The chemical problem at this site was one of mixed character: a target helix presented leucines and a tyrosine that invited burial, interspersed with polar and charged groups that would be costly to cover without partners. The target was a beta/gamma crystallin 'Greek key' domain-containing protein from Otophysi, possibly only part of the full protein. All structures and changes in binding described here came from computation, and none was measured.

Target sequence: MSKITVFEGINFSGRSKEFTSSVSNLVKDNFNDCISSLRVIGSPWVAYSDVNFRGSQFAFEEGEYATLECDKSISSLEMVTEDLTNPQITLYEDDNYGGKSRVFTSEINLVHISFHNVVSSHKVQRGVWVLYEKSNRGGAQMVARPSRDLPNYGSFNNKVSHVRPLNGSQDYQGTQLRANFYLTSLL

The starting design was a 65-residue minibinder: QTFEEKLLATLNSQKAGRKEFKRLRKKMKRDAKKGVISKKQFKEASAHLEGVEPRVMAELERREQ

Folding the sequences together gives this model.
């Protein structure tokens, strides 16, 4: 179970709306291009700059985001429903899964192993991964999913410098249990 | 049984529902001020109520039709 609460102003201010399922077109909810902060409870979400889960991508794990790099530019929101345990991704130097490859099961700065800026395709075995243009989770990002092997990165070819798995909420059920217990005690 | 289920079992009108959510929020604020719950726990409970209240009020409205 996952919920994203979006806010029109920074620091969780202004008009707000909650979503518990993916939203392909925020225009229909009168929230297109106006989100400035957000909160995620439970499994992660991916925000997209265009409708129908297209354009620039920004991943959000459970937490509070008082300001956004993608401020006022979000047009669709996709819930991450994949199993995030035991993550594994294979990165390939050439398109169509060619050339040298390396397998990763945890976050890695590719600059440190001299594998940065050479990756052109991937296969995701488990989990959901975020690929970044720059070291230390910097620059543009692209979300990689298990059923969506990518044989060609297009404009992202040879631009990946950092890779990490998305982390599921370890405390989501605990948070719900704590809130449930406390509120029940007030009845 | 969840908080939502127990709450719905005790409410019999939209008026009663509005009063109960107001009471709950007042109690939560008092508990946070007294340190009975932390600021984090207050935010968690408040977020939980934000999800529950619309569902409960919709069900109460349905029952009154």
């Amino acid at each position: 179970m996952s919920k994203i609460t979006v806010f029109e102003g920074i620091n969780f201010s202004g008009r707000s709306k909650e979503f518990t399922s993916s939203v392909s077109n925020l225009v229909k909810d009168n929230f297109n291009d106006c989100i400035s902060s957000l909160r995620v409870i439970g499994s992660p979400w991916v925000a997209y700059s265009d409708v129908n889960f297209r354009g620039s991508q920004f991943a959000f794990e459970e937490g509070e985001y008082a300001t956004l790099e993608c401020d006022k530019s979000i047009s669709s929101l996709e819930m991450v429903t994949e199993d995030l345990t035991n993550p594994q991704i294979t990165l390939y130097e050439d398109d169509n899964y060619g050339g040298k490859s390396r397998v990763f099961t945890s976050e890695i700065n590719l600059v440190h192993i001299s594998f940065h800026n050479v990756v052109s395709s991937h296969k995701v075995q488990r989990g959901v991964w975020v690929l970044y243009e720059k070291s230390n989770r910097g620059g543009a990002q692209m979300v990689a999913r298990p059923s969506r092997d990518l044989p060609n990165y297009g404009s992202f070819n040879n631009k990946v410098s950092h890779v990490r798995p998305l982390n599921g909420s370890q405390d989501y059920q605990g948070t719900q249990l704590r809130a449930n217990f406390y509120l029940t005690s007030l009845l | 049984q969840t908080f939502e289920e127990k709450l719905l079992a005790t409410l019999n009108s939209q008026k009663a529902g509005r009063k109960e959510f107001k009471r709950l929020r007042k109690k939560m604020k008092r508990d946070a001020k007294k340190g009975v719950i932390s600021k984090k726990q207050f935010k968690e409970a408040s977020a939980h109520l934000e999800g529950v209240e619309p569902r409960v009020m919709a069900e109460l409205e349905r029952r009154e039709q």

Its three helices met the target helix near the end of the chain. Binder Phe3, Met28, Ala45, His48 and Leu49 surrounded target Leu183, while binder Leu7 and Leu24 lay against target Leu187 and Leu186, respectively. Binder Asp31 hydrogen-bonded to target Tyr182. This design served as the first lead, and each mutant was made from, and compared with, the current lead.

The first mutant, F3L with E44D, appeared neutral for predicted binding. In the binder's first helix, Leu3 kept the backbone hydrogen bond to target Asn180 and still covered Leu183 and Leu187, so a smaller hydrophobe seemed able to fill in for phenylalanine. In the third helix, the shorter Asp44 stayed against target Thr175 but lost the salt bridge to Arg178. Either that bridge mattered little or new packing elsewhere offset it. Neither mutation was kept.

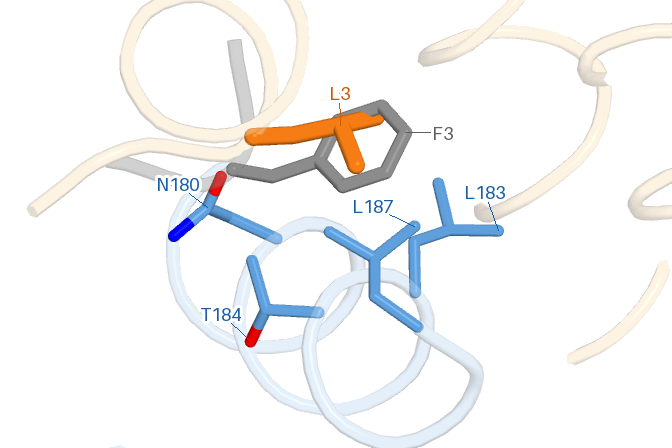
F3L beside target Asn180, Leu183, Thr184 and Leu187, with the old binder laid onto the new pose, the old side chain gray, the new one orange and target residues blue. Each close-up shows one of several predicted models, with close polar atoms joined by dashes; a bond that most other predictions lack is treated as absent in the text.

With E44Q and L49E included, the binder was predicted to underperform the current lead. No reliable pose emerged. Gln44 removed the charge that had paired with target Arg178, and Glu49 put a carboxylate where leucine had rested on target Leu183. Since losing the salt bridge had been tolerated in the previous mutant, burying a charge at position 49 was the likelier problem. The starting design remained the lead.

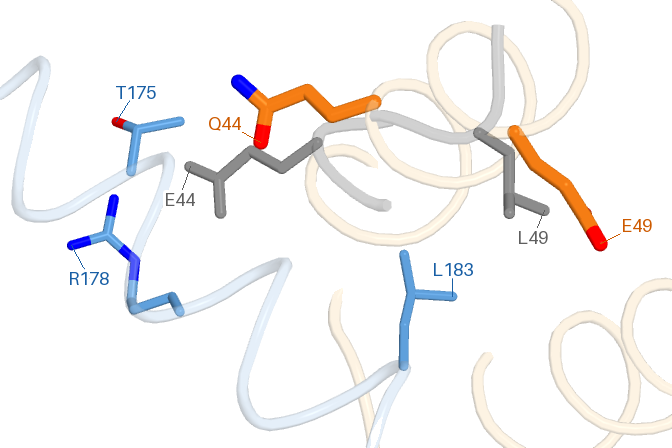
E44Q and L49E laid onto the earlier pose, near target Thr175, Arg178 and Leu183.

For the K6V and K34R mutant, the prediction was much better binding. The pose shifted, and Val6 sat against target Leu187, whereas Lys6 had lain on Thr184. Lys34, in the second helix, had made no steady contact. Arg34 packed against target Glu69, formed a salt bridge and a backbone-to-backbone hydrogen bond with it, and also bonded to the backbone of Arg137. Binder Lys27 and Lys33 reached target Asn136 and Thr67 as well.

A guanidinium group can donate hydrogen bonds in several directions, which plausibly helped tie these target loops to the binder, while valine suited a leucine neighbor. Their shares of the gain could not be separated, and both were carried forward in the new lead.

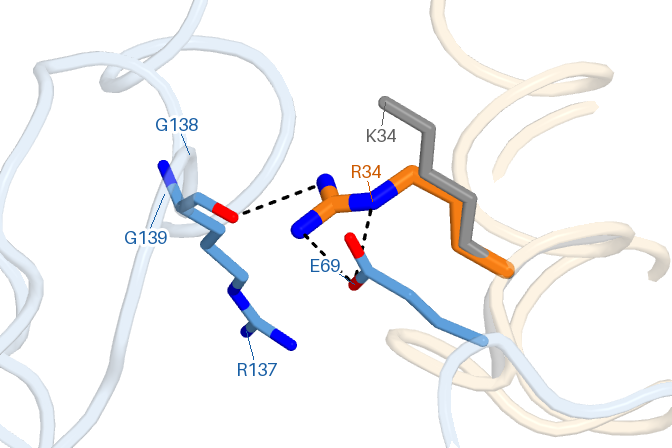
K34R among target Glu69, Arg137, Gly138 and Gly139, with the old binder laid onto the new pose.

Against the current lead, the H48Y and E50N mutant was modelled as a far weaker binder. His48, in the third helix, had touched target Asn180 and Leu183. Tyr48 extended to Gln176 and Ala179 and added a hydrogen bond to Asn180, while position 50 made no steady contact before or after. However, the pose moved, and binder Lys27, Lys33 and Arg34 each lost a contact with the target loops. The larger ring may have bought local contact at the expense of the overall fit. The pair was dropped.

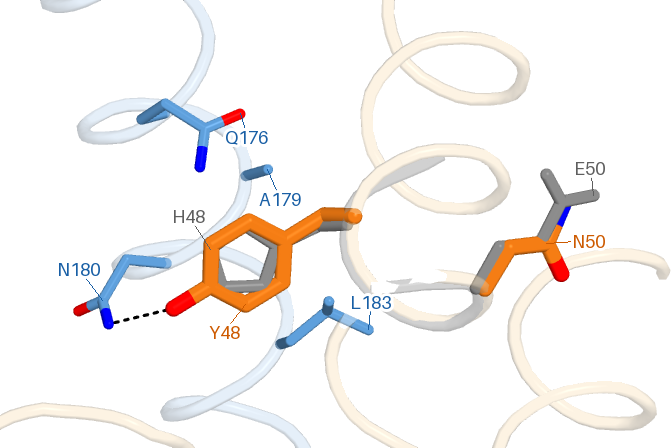
H48Y and E50N, with target Gln176, Ala179, Asn180 and Leu183 drawn and the old binder laid onto the new pose.

Carrying K39R and G51A, the next mutant outperformed the current lead in predicted binding. Arg39, early in the third helix, did what lysine had done, resting on target Phe12 and Glu64 and holding Glu64 by a salt bridge and a backbone hydrogen bond. Ala51, like glycine, had no steady target contact, and binder Val36 lost a hydrogen bond to target Arg137. The contacts therefore did not explain the gain. Alanine may have steadied the helix, or the flat guanidinium may have suited the phenyl ring. This mutant became the lead.

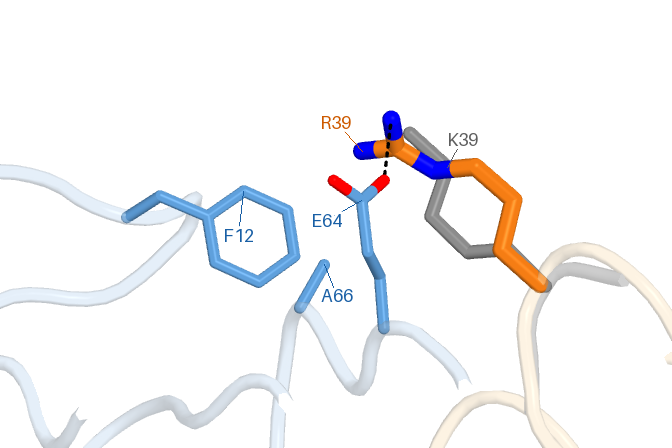
K39R beside target Phe12, Glu64 and Ala66.

Here F3L with H48Y sharply lowered computed binding. Leu3 still covered target Leu183 and Leu187, though it gave up a backbone hydrogen bond to Thr184. Tyr48 again spread along the target helix and bonded to Asn180, and again the loop contacts suffered: binder Lys27 left target Asn136, and Arg34 lost its bond to target Arg137. F3L had been tolerated in an earlier background, so suspicion fell mainly on the tyrosine. The lead stood.

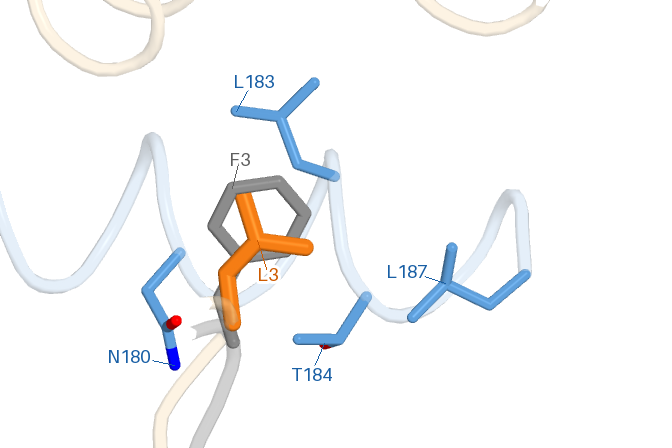
F3L near target Asn180, Leu183, Thr184 and Leu187, with the old binder laid onto the new pose.

L24I with H48Y appeared to compromise predicted binding severely. In the second helix, Leu24 had spanned target Leu186 and Leu187, but the beta-branched Ile24 reached only Leu187. Tyr48 made the same contacts as before, while binder Lys27 again lost target Asn136 and Arg34 no longer packed on Glu69. Although H48Y was never tested alone, the same pattern with three different partners suggested that tyrosine was incompatible with a good grip on the loops. Both mutations were discarded.

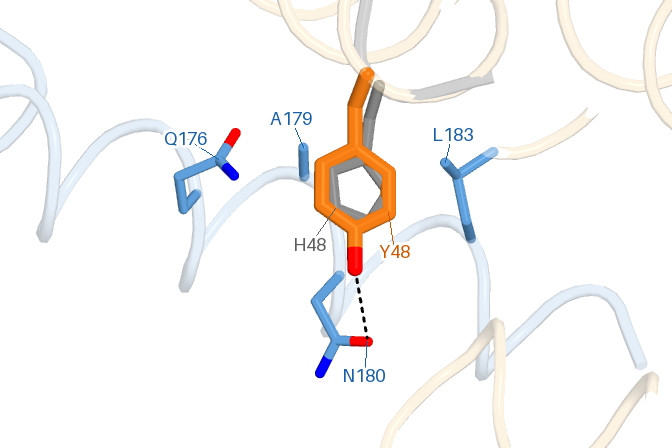
H48Y against target Gln176, Ala179, Asn180 and Leu183, with the old binder laid onto the new pose.

With K27R and E44L in place, the binder was expected to fall far behind the current lead. Lys27 had linked target Leu186 to the Asn136 loop. In a shifted pose, Arg27 kept Leu186 but traded Asn136 for a salt bridge with target Glu18, coming close to the like charge of target Lys3. Binder Lys33 and Arg34 also lost contacts with Thr67 and Glu69. Leu44 simply lay on target Thr175, as glutamate had. The new salt bridge apparently could not repay the disturbed loop contacts, and the lead was unchanged.

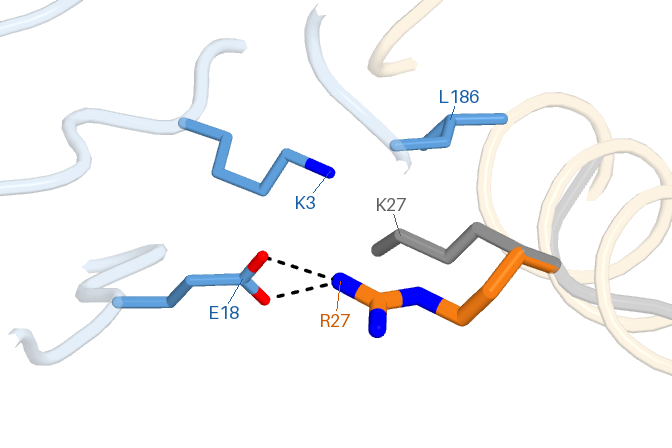
K27R with target Lys3, Glu18 and Leu186, the old binder laid onto the new pose.

For I37A with L49Q, the prediction was much poorer binding. Ile37, in the loop between the second and third helices, had covered target Tyr182, and Leu49 had covered Leu183. The mutant could not be placed with confidence. Shrinking one side chain and making the other polar probably eroded the hydrophobic seat for the target helix. Neither was retained.

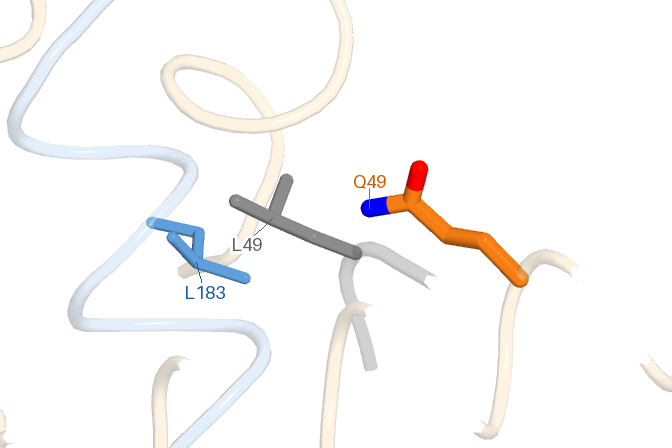
L49Q laid onto the earlier pose beside target Leu183.

Relative to the current lead, the Q1H and V6F mutant was predicted to be much the weaker binder. Its pose was too uncertain to interpret. Gln1, at the binder's tip, had made no steady contact, whereas Val6 had touched target Leu187. A rigid phenyl ring may have crowded a space that accepted compact valine and, earlier, flexible lysine. The mutant was set aside.

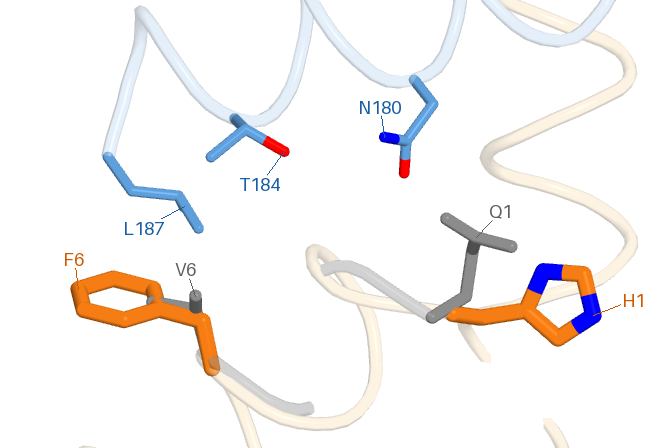
V6F and Q1H laid onto the earlier pose, with target Asn180, Thr184 and Leu187.

The binder carrying A9L and K29R fell well short of the current lead in modelled binding. Neither position, in the first and second helices respectively, touched the target steadily before or after. Even so, binder Arg34 lost its bond to target Arg137, and Arg39 stopped packing on Glu64. An indirect effect through the binder's own packing was possible, but the contacts gave no clear cause. The lead was retained.

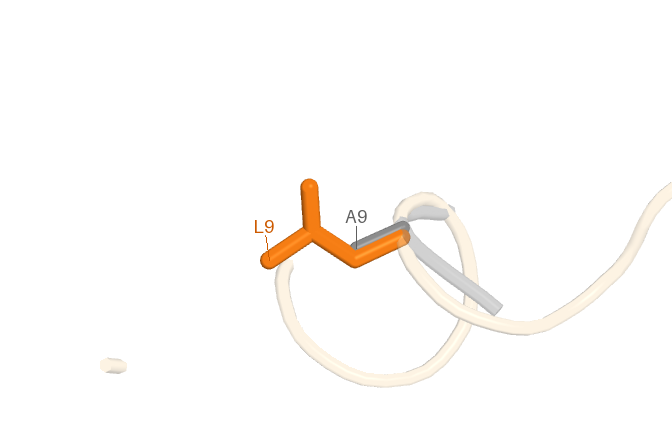
A9L, with the old binder laid onto the new pose and no target residue near enough to draw.

Here M28I with R34K greatly reduced predicted binding. Met28, in the second helix, had touched both target Tyr182 and Leu183, and Ile28 kept only Tyr182. Lys34 preserved the backbone hydrogen bond with target Glu69 but lost the salt bridge, the packing and the bond to Arg137. This supported the idea that arginine offered reach and geometry beyond its charge, although either mutation could have driven the loss. Both were rejected.

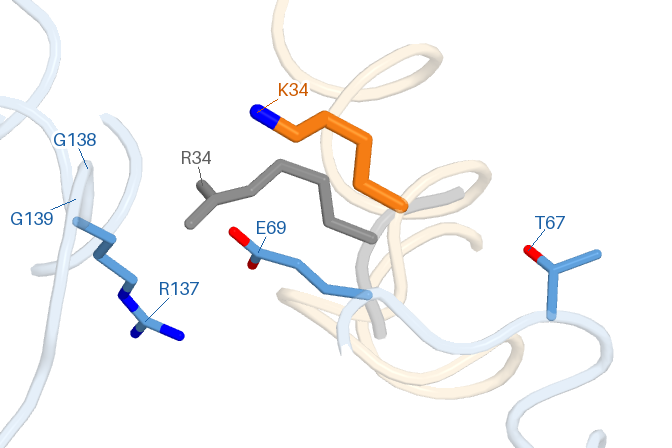
R34K near target Thr67, Glu69, Arg137, Gly138 and Gly139.

E20F with R39K appeared to damage computed binding badly. No dependable pose was found. Glu20, in the second helix, had only grazed target Leu187, and Arg39 had engaged Phe12 and Glu64. Lysine had made those same contacts in an earlier lead, so the bulky Phe20 was the more plausible source of disruption. The lead did not change.

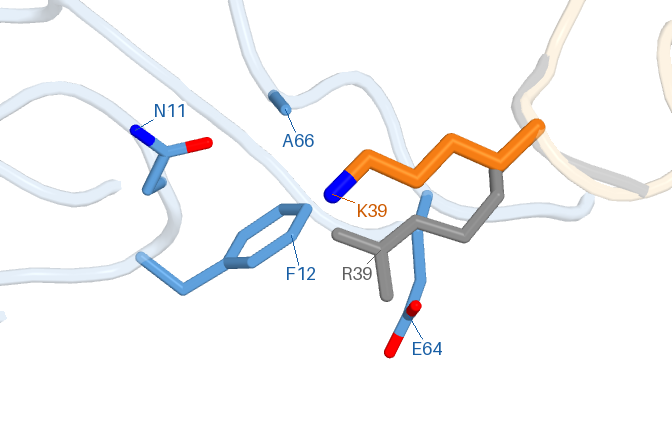
R39K laid onto the earlier pose, near target Asn11, Phe12, Glu64 and Ala66.

With F3Q and L7I included, the binder was predicted to trail the current lead by a wide margin. Ile7 stayed on target Leu187, as leucine had. Gln3 kept only Leu183, losing Leu187 and the backbone hydrogen bonds to Asn180 and Thr184. Together with the earlier tolerance of leucine, this suggested that position 3 needed a nonpolar side chain to seat the first helix. The pair was not kept.

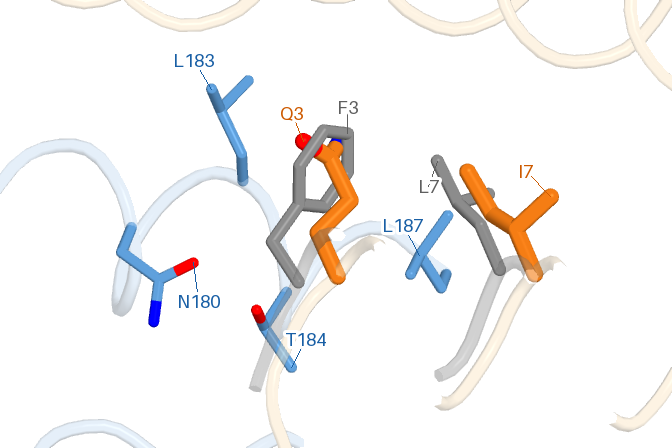
F3Q and L7I beside target Asn180, Leu183, Thr184 and Leu187.

For M28I with A51G, the prediction was far weaker binding. Ile28 again held target Tyr182 but missed Leu183, and binder Arg34 lost its bond to target Arg137. Gly51 made no steady contact but may have loosened the third helix. The repeated loss of Leu183 suggested that methionine's long, flexible chain fitted better than a branched one, though M28I was never isolated. The lead held.

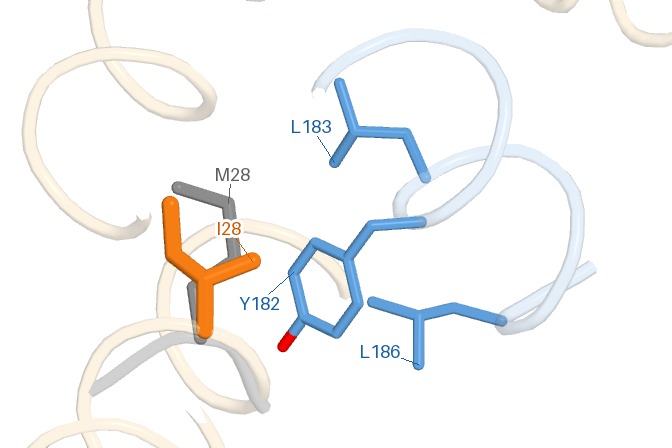
M28I near target Tyr182, Leu183 and Leu186, with the old binder laid onto the new pose.

Compared with the current lead, the R34F and L49N mutant was expected to bind far more weakly. It yielded no trustworthy pose. Phenylalanine could not supply arginine's side-chain bonds to target Glu69 and Arg137, and asparagine placed a polar amide beside target Leu183. Every polar replacement for Leu49 had now coincided with an uncertain pose, though always alongside another mutation. Neither change was adopted.

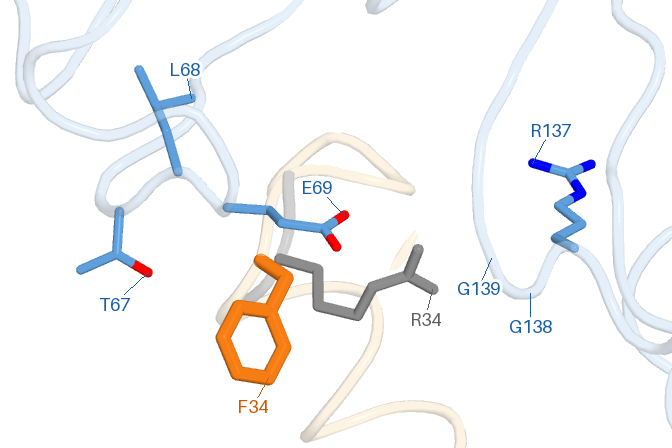
R34F laid onto the earlier pose, among target Thr67, Leu68, Glu69, Arg137, Gly138 and Gly139.

The best design overall carried K6V, K34R, K39R and G51A. It had a confidently modelled interface and was predicted to bind far better than the start.

Final sequence: QTFEEVLLATLNSQKAGRKEFKRLRKKMKRDAKRGVISRKQFKEASAHLEAVEPRVMAELERREQ

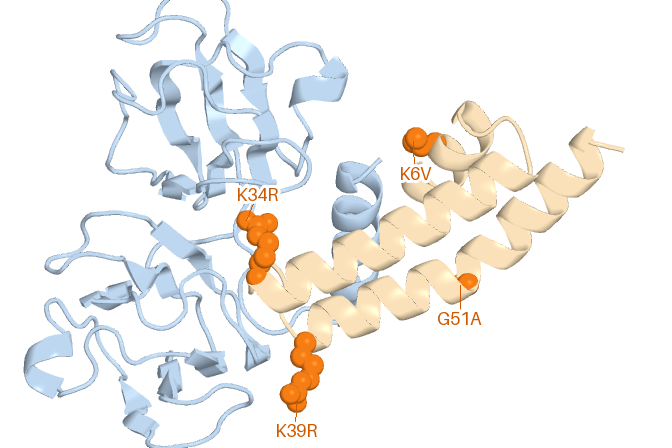
The final complex, with the target pale blue, the binder pale orange and side chains that differ from the start as orange spheres.

The predictions favored a binder that cradled target Tyr182, Leu183, Leu186 and Leu187 while also holding the neighboring loops. For the cradle, they favored nonpolar side chains of the appropriate shape: Phe3, a compact Val6, Leu7, Leu24, a flexible Met28, Ile37 and Leu49, with histidine at position 48. For the polar rim, they favored Arg34 at target Glu69 and Arg137, Lys27 at Asn136, and Arg39 at Glu64 and Phe12, the last accompanied by Ala51 in its helix.

With the caution that all mutations were tested in pairs, the predictions argued against polar residues at binder positions 3 and 49, aromatic bulk at 6 and 20, tyrosine at 48, and beta branching at 24 and 28. Extra contact with the target helix was not favored when it came at the cost of the hold on the loops.